The target is a DUF1488 domain-containing protein from Cupriavidus.

Target sequence: MPKSFSIHSPQPSDDGEQVYFTIEANGAKSRGHISRSALDELAGGHIGDLGEVFDKHRDQIKEAAHLKWLVNPSLDPIVLSSDDF

Starting antibody Fv, numbered sequentially along each chain: VH: EVQLVQSGAEVKKPGASVKVSCKASGYTFRDSPMHWVRQAPGQGLEWIGGIDPDSGLTKYRQKFQGRVTMTADTSTSTVYMELSSLRSEDTAVYYCARYGPVPIGPGLWALEVVWGQGTLVTVSS VL: DVQVTQSPSSLSASVGDRVTITCRSSQSLLGLSGKTSLSWYLHKPGKAPQLLIYEGSTRASGVPDRFSGSGSGTDFTLTISSLQPEDFATYYCMQNKTLPITFGQGTKVEIK

Predicted starting complex, target first:
């Protein structure tokens, strides 16, 4: 069985200030954003490829998005900042 | 039409456990979180916790952590809330609530919150 | 935890009166998605709570337009423009920006 809540397809924004991603909740797709500052904090302040940082911390990003979905499943997009970690 | 139907009233002694059911219909059960809220006599509304019925992810209010368990059975579209080590202060009406979108037009969604009818749990010696 | 505090705890009013109830949050309820995670509920004895207003000011389906919500960040108001006999109830604000979800302590509206 595929996972019920998943995130995938990270795509850094043109200005480099966030990474967009796709959320799938039970087959329904919605949008997610995570700020560069949140990714920098997850990475311990290291500069790197935002996609690689996203992939390395995917489980933490997924859990933060999942809890926001629990609070309000109508959010589209779900937006994550440093405060969500 | 979204409907939540809860199990019937319960009378329990202190120290026992109670398990309240909430059967859902009228929407895709696994697509929306389910929450539990209670109201003790003369008191306000109190959130107990919530569950993603598909994954089983739960989050409980801290005061209930260790005494409450929420589970979901997707085959029967039913969520359960079990509260253990009951005290007289747990006397309340317990509600399940589905928090989720409803379509209102092409590509347009509104929030709908549907509540069960409530289950009175009485804890007395 | 985010606390929401209502004022007043109770009030008495006559049919036709304008009624206002306030809700103050310990933290801003404006999320980065642009949504304000504050709702108002009506609750009568023996009945399930009824959603009136969500996202700060959006009226729920089927709710009469005499009910309106307003406010910013931390300070919110529910207004009943012309009180009707069916409006005597206890009103609750609720925040769902973060878990745990929290409710105000309630405002009981009594019809004179």
């Amino acid at each position: 069985m595929p996972k019920s809540f998943s995130i995938h397809s990270p795509q850094p924004s043109d200005d480099g200030e966030q990474v967009y991603f796709t959320i799938e909740a039970n087959g329904a797709k919605s949008r997610g954003h995570i700020s560069r500052s949140a990714l920098d904090e997850l990475a311990g302040g290291h500069i790197g490829d935002l996609g690689e940082v996203f992939d390395k911390h995917r489980d933490q990003i997924k859990e933060a998005a999942h809890l926001k979905w629990l609070v309000n499943p109508s959010l589209d997009p779900i937006v994550l900042s440093s405060d969500d970690f | 039409e979204v409907q939540l139907v809860q199990s019937g009233a319960e009378v329990k002694k202190p120290g026992a456990s109670v398990k309240v059911s909430c059967k859902a219909s009228g929407y895709t059960f696994r697509d929306s979180p389910m929450h539990w809220v209670r109201q003790a006599p003369g008191q306000g509304l109190e959130w107990i916790g919530g569950i993603d019925p598909d994954s089983g992810l739960t989050k409980y209010r801290q005061k209930f952590q260790g005494r409450v368990t929420m589970t979901a059975d997707t085959s029967t579209s039913t969520v359960y809330m079990e509260l253990s080590s009951l005290r007289s202060e747990d006397t309340a009406v317990y509600y399940c609530a589905r928090y989720g979108p409803v379509p209102i037009g092409p590509g347009l969604w509104a929030l709908e919150v549907v509540w069960g009818q409530g289950t009175l749990v009485t804890v007395s010696s | 935890d985010v606390q929401v505090t209502q004022s007043p705890s109770s009030l008495s009013a006559s049919v036709g009166d304008r009624v206002t109830i306030t809700c103050r949050s310990s933290q801003s309820l404006l999320g980065l998605s642009g949504k304000t995670s504050l709702s108002w509920y009506l609750h009568k004895p023996g009945k399930a709570p009824q959603l009136l207003i969500y996202e700060g000011s959006t009226r729920a389906s089927g709710v009469p337009d005499r009910f309106s919500g307003s406010g910013s960040g931390t300070d919110f108001t529910l207004t009943i423009s012309s009180l009707q006999p069916e409006d005597f109830a206890t009103y609750y604000c609720m925040q769902n920006k973060t878990l745990p979800i929290t409710f105000g302590q309630g405002t009981k509206v009594e019809i004179k």

None of these binders has been made or tested; every structure and binding effect is a computed prediction.

## Round 1: D54T and L57N

Is tighter or looser binding predicted after heavy-chain D54T and L57N?

Result: Much looser. In the starting design, our first template, heavy-chain D54 hydrogen-bonds to target S4, and heavy-chain L57 rests against target H66. The variant cannot be placed reliably on the target. Losing either contact could be responsible, and both changes are dropped.

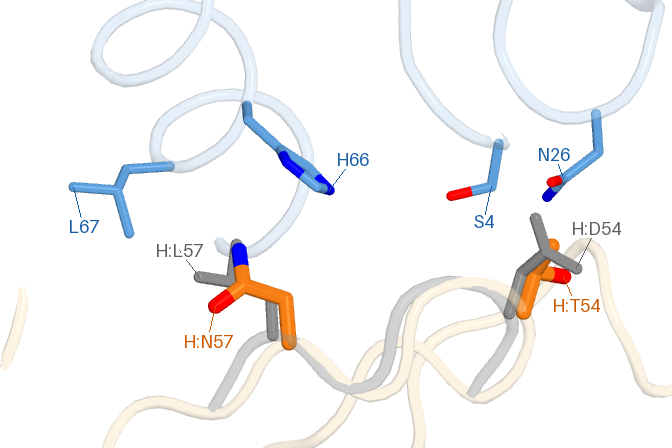
Heavy-chain D54T and L57N are overlaid near target S4, N26, H66 and L67, with old side chains gray, new ones orange and target residues blue. Each close-up shows one of several predicted models, with close polar atoms joined by dashes; the text counts only contacts that most of the models share.

## Round 2: L57G and T98S

Are heavy-chain L57G and light-chain T98S expected to increase affinity?

Result: No; a large decrease is expected, and no dependable binding pose emerges. Glycine removes the side chain that covers target H66. Since light-chain T98 only grazes target V71, the missing leucine is the likelier cause.

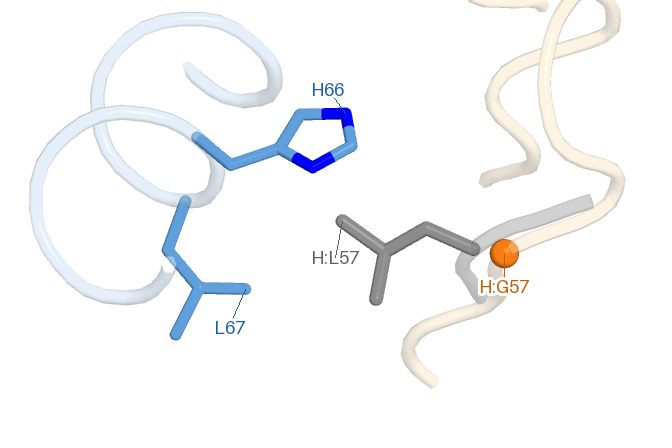
Heavy-chain L57G is overlaid beside target H66 and L67.

## Round 3: R30T and P101L

Might heavy-chain R30T and P101L be expected to weaken binding?

Result: No; this variant should bind better, and it becomes the template. Heavy-chain position 30 keeps its hydrogen bond to target N26, which uses the backbone and needs no arginine. Where heavy-chain P101 only brushes target S74, the longer leucine settles against target P73 and S74. That packing may explain the gain, although heavy-chain Y99 loses contact with target N72.

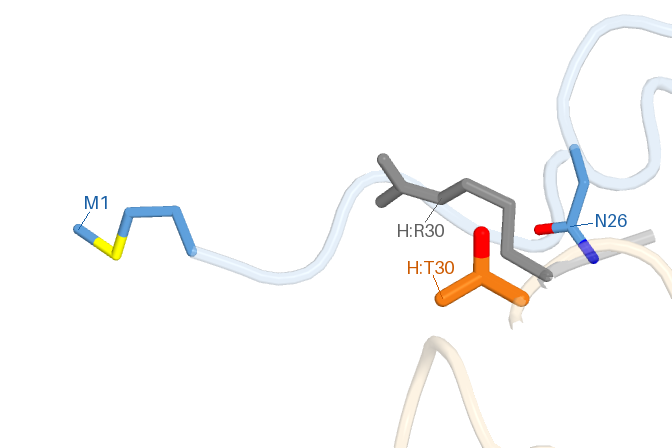
Heavy-chain R30T appears with target M1 and N26.

## Round 4: P33W and L32Y

Tighter or looser predicted binding after heavy-chain P33W and light-chain L32Y?

Result: Far looser, with no convincing pose. Heavy-chain P33 nestles among target W69, L70 and P73, a space probably too small for tryptophan. Tyrosine may also disturb the contact between light-chain L32 and target V79.

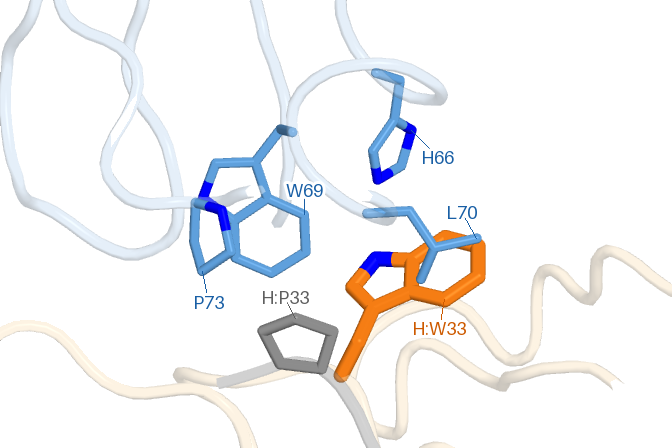
Heavy-chain P33W is overlaid among target H66, W69, L70 and P73.

## Round 5: L57R and L32Q

Should we expect higher affinity from heavy-chain L57R and light-chain L32Q?

Result: No; a steep drop is expected, and the variant's placement is uncertain. The two leucines lie against target H66 and V79, respectively. Charged or polar replacements are costlier to shield from water, which may make them poor partners here.

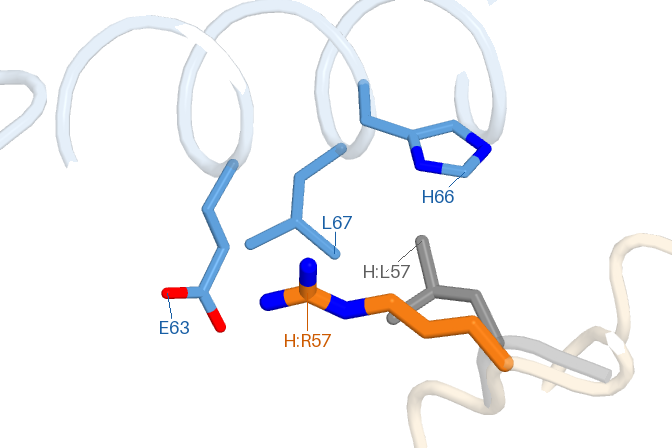
Heavy-chain L57R is overlaid near target E63, H66 and L67.

## Round 6: D31Y and D52M

Might we expect poorer binding with heavy-chain D31Y and D52M?

Result: Yes, far poorer binding is expected, without a trustworthy pose. Heavy-chain D52 hydrogen-bonds to target H66 and leans on target W69, and methionine is unlikely to preserve that bond. Heavy-chain D31 makes only glancing contacts, though a bulky tyrosine there could also interfere.

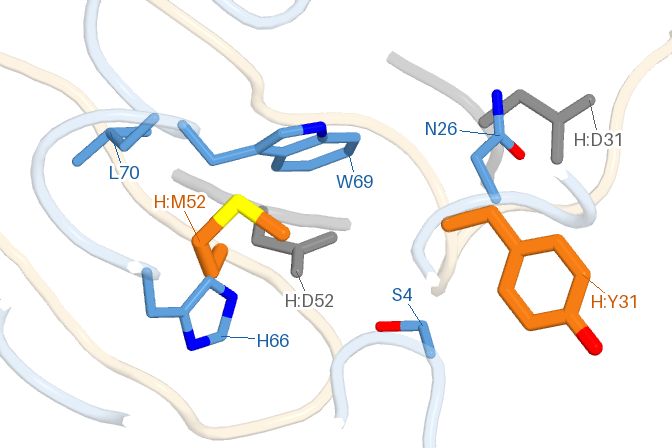
Heavy-chain D31Y and D52M appear with target N26, H66, W69 and L70.

## Round 7: T30D and N96R

Is modelled binding tighter or looser after heavy-chain T30D and light-chain N96R?

Result: Much looser, and no reliable complex emerges. Light-chain N96 touches target V71 and hydrogen-bonds to its backbone, a close fit that the much longer arginine may not manage. The new charge at heavy-chain position 30, beside target N26, could contribute too.

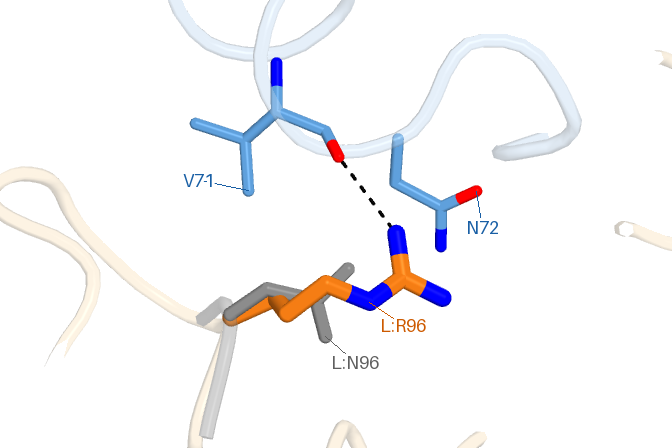
Light-chain N96R appears beside target V71 and N72.

## Round 8: D52L and N96M

Are heavy-chain D52L and light-chain N96M expected to raise affinity?

Result: No; a large loss is expected, with the pose left unresolved. Both changes put hydrophobic side chains where polar ones make hydrogen bonds, to target H66 and the backbone of target V71 respectively. Oily bulk seems a poor substitute for at least one of those bonds.

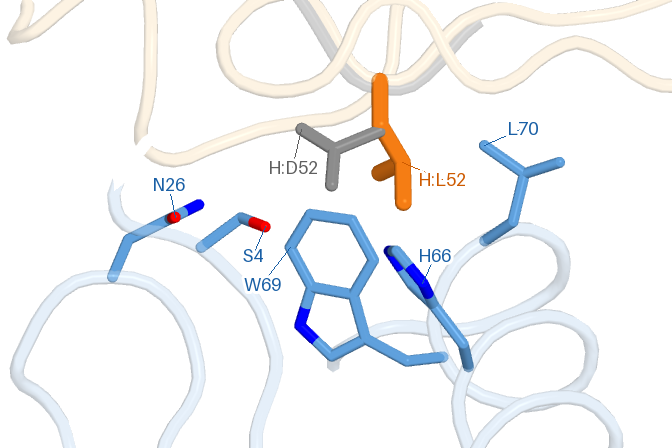
Heavy-chain D52L is overlaid near target N26, H66, W69 and L70.

## Round 9: D31T and K97Y

Might heavy-chain D31T and light-chain K97Y be expected to impair binding?

Result: No; predicted binding is similar, so the template stays. Heavy-chain T31 meets target N26 more fully than aspartate does, and new contacts form with target L67 and S74, but heavy-chain T30 loses its bond to target N26. These effects may cancel. Neither residue at light-chain position 97 touches the target consistently.

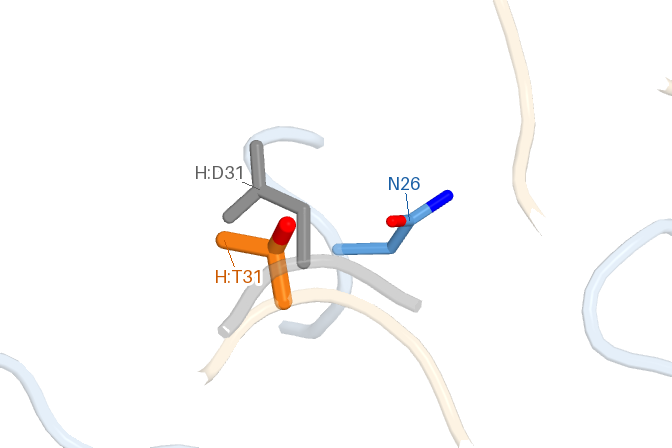
Heavy-chain D31T appears next to target N26.

## Round 10: D54N and L99S

Tighter or looser predicted binding after heavy-chain D54N and light-chain L99S?

Result: Tighter, and both changes enter the template. Heavy-chain position 54 trades a hydrogen bond with the backbone of target S4 for one with target N26, perhaps helped by an amide that can both donate and accept. Light-chain S99 gives up most of leucine's contact with target V71.

Elsewhere, light-chain N96 moves its packing from target V71 to N72, adding a hydrogen bond, and heavy-chain L57 reaches target L67. Some packing on target L70 and L75 is lost. Neither change can be credited alone.

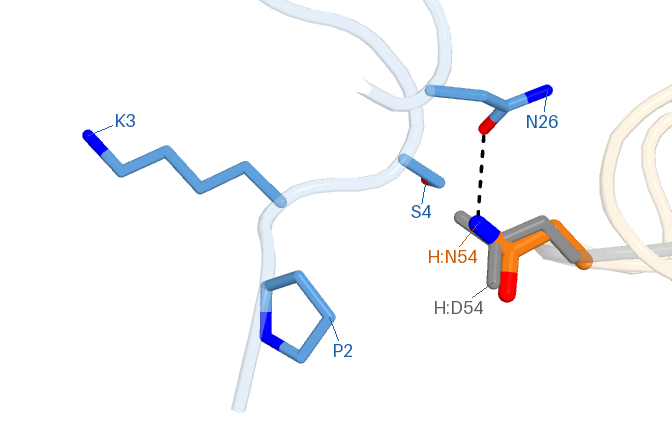
Heavy-chain D54N appears with target P2, K3, S4 and N26.

## Round 11: P33V and S99L

Is an affinity increase expected from heavy-chain P33V and light-chain S99L?

Result: No; a large decrease is expected. The binder shifts: both new residues contact target L67, heavy-chain position 33 leaves target W69 and P73, and hydrogen bonds to target N26, H66 and L70 disappear. Earlier templates tolerate light-chain L99, so suspicion falls on the loss of proline's compact, rigid ring.

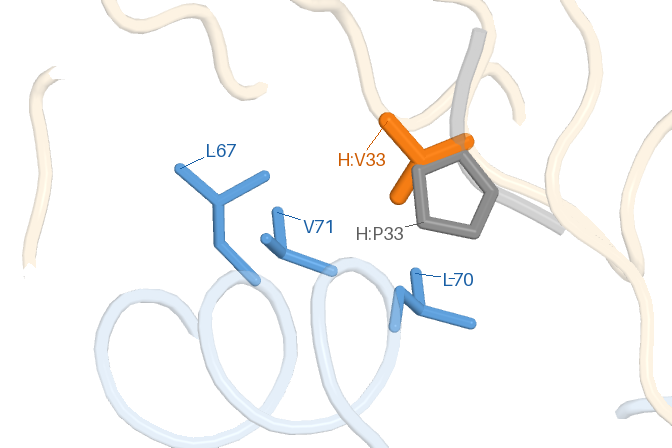
Heavy-chain P33V appears near target L67, L70 and V71, with the template overlaid on the variant's pose.

## Round 12: T30N and S99T

Might the variant with heavy-chain T30N and light-chain S99T be expected to bind more poorly?

Result: No; better binding is predicted, and it becomes the template. The direct contacts do not explain why: heavy-chain N30 keeps the backbone bond to target N26, and light-chain T99 still only skims target V71. The benefit may be indirect, as light-chain K35 regains target L75 and light-chain E55 hydrogen-bonds to target S74, although light-chain N96 loses its bond to target N72.

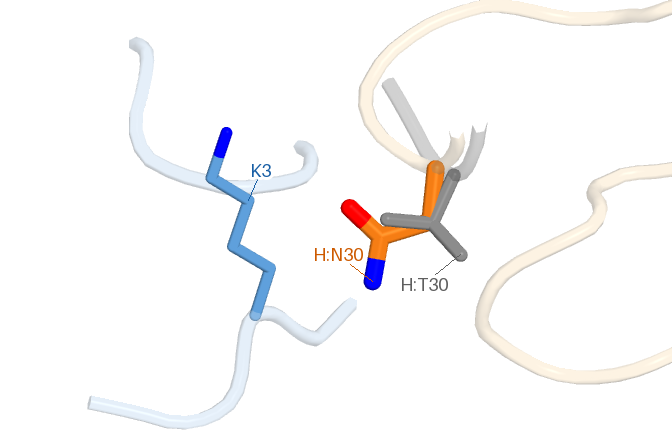
Heavy-chain T30N appears with target K3.

## Round 13: D31N and P33E

Is computed binding tighter or looser after heavy-chain D31N and P33E?

Result: Far looser, with no credible pose. Glutamate would bring a charge into proline's largely hydrophobic niche among target W69, L70 and P73. That looks more disruptive than the conservative change at heavy-chain position 31, which hardly reaches the target.

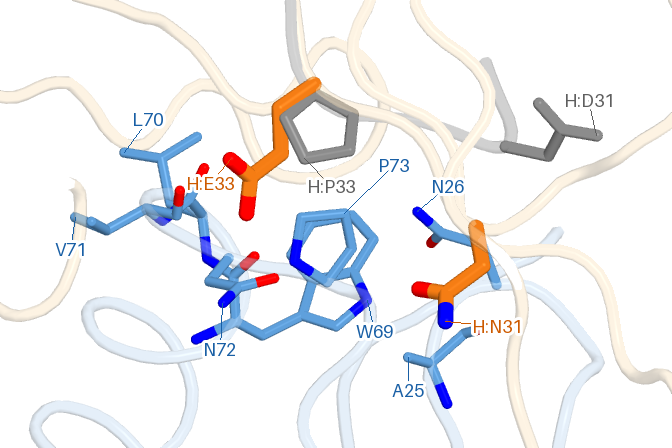
Heavy-chain D31N and P33E are overlaid near target N26, W69, L70 and P73.

## Round 14: N54I and S33G

Are heavy-chain N54I and light-chain S33G expected to increase affinity?

Result: No; essentially no change is expected, and the template stays. Isoleucine gives up the hydrogen bond to target N26 but lies against target P2, S4 and N26, which may compensate. Light-chain position 33 remains peripheral, brushing target P77 and V79.

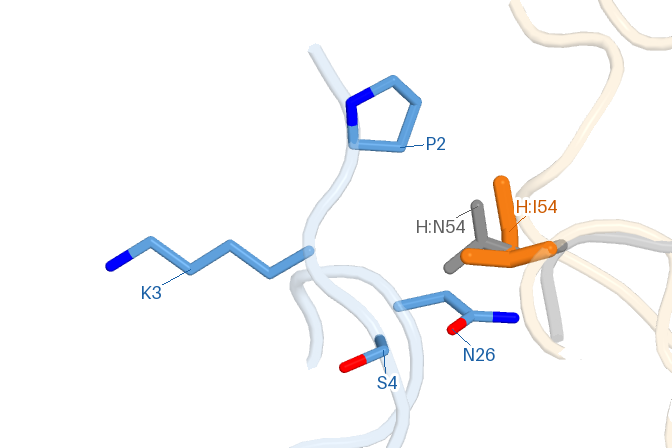
Heavy-chain N54I appears among target P2, K3, S4 and N26.

## Round 15: N54D and N96R

Might we expect weaker binding from heavy-chain N54D and light-chain N96R?

Result: Yes, much weaker binding is expected, and the pose is unreliable. Earlier templates accommodate heavy-chain D54 beside target N26, whereas light-chain R96 also accompanies the large loss in round 7. Arginine probably disrupts the fit that asparagine makes with target V71 and N72.

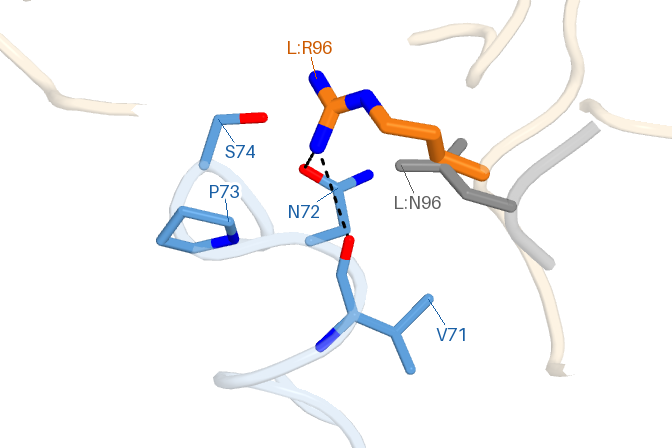
Light-chain N96R appears with target V71, N72, P73 and S74.

## Round 16: S55T and I101T

Tighter or looser predicted binding after heavy-chain S55T and light-chain I101T?

Result: Looser, so neither change is kept. Heavy-chain T55 turns a faint contact with target H66 into real packing, but light-chain T101 loses most of isoleucine's hold on target V71. That loss, and the broken bond between light-chain E55 and target S74, may outweigh the gains, even with light-chain T99 now meeting target V71.

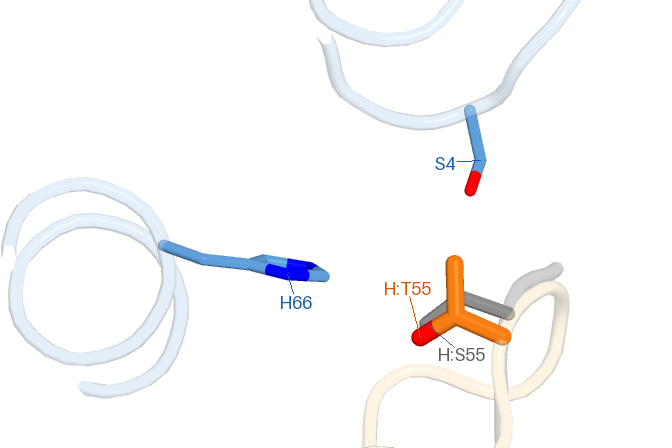
Heavy-chain S55T appears with target S4 and H66.

## What this target wants

The best design comes from round 12 and is predicted to bind far better than the start. It carries heavy-chain R30N, D54N and P101L, plus light-chain L99T.

Final sequence: VH: EVQLVQSGAEVKKPGASVKVSCKASGYTFNDSPMHWVRQAPGQGLEWIGGIDPNSGLTKYRQKFQGRVTMTADTSTSTVYMELSSLRSEDTAVYYCARYGLVPIGPGLWALEVVWGQGTLVTVSS VL: DVQVTQSPSSLSASVGDRVTITCRSSQSLLGLSGKTSLSWYLHKPGKAPQLLIYEGSTRASGVPDRFSGSGSGTDFTLTISSLQPEDFATYYCMQNKTTPITFGQGTKVEIK

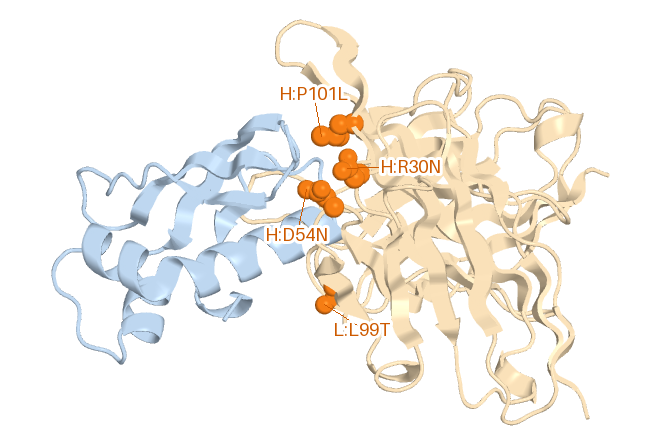
The whole final complex shows the target in pale blue, the binder in pale orange and the side chains that differ from the start as orange spheres.

The predictions favor a close fit around the target helix carrying H66 to V71 and the loop after it. For packing, they favor compact proline at heavy-chain 33, leucine at heavy-chain 57 and 101, and isoleucine at light-chain 101. For hydrogen bonds, they favor short polar side chains: heavy-chain D52 facing target H66, and light-chain N96 facing the backbone of target V71. Heavy-chain H35 bonds to the backbone of target L70 but is never varied.

The edges look more forgiving. Near target N26, the best design uses asparagine at heavy-chain 30 and 54, though isoleucine also appears acceptable at 54. A small polar residue seems sufficient at light-chain 99.

The predictions argue against replacing heavy-chain P33, removing or polarizing the heavy-chain L57 side chain, making heavy-chain 52 hydrophobic, or lengthening light-chain 96. Because every round pairs two changes, these single-position preferences remain inferences.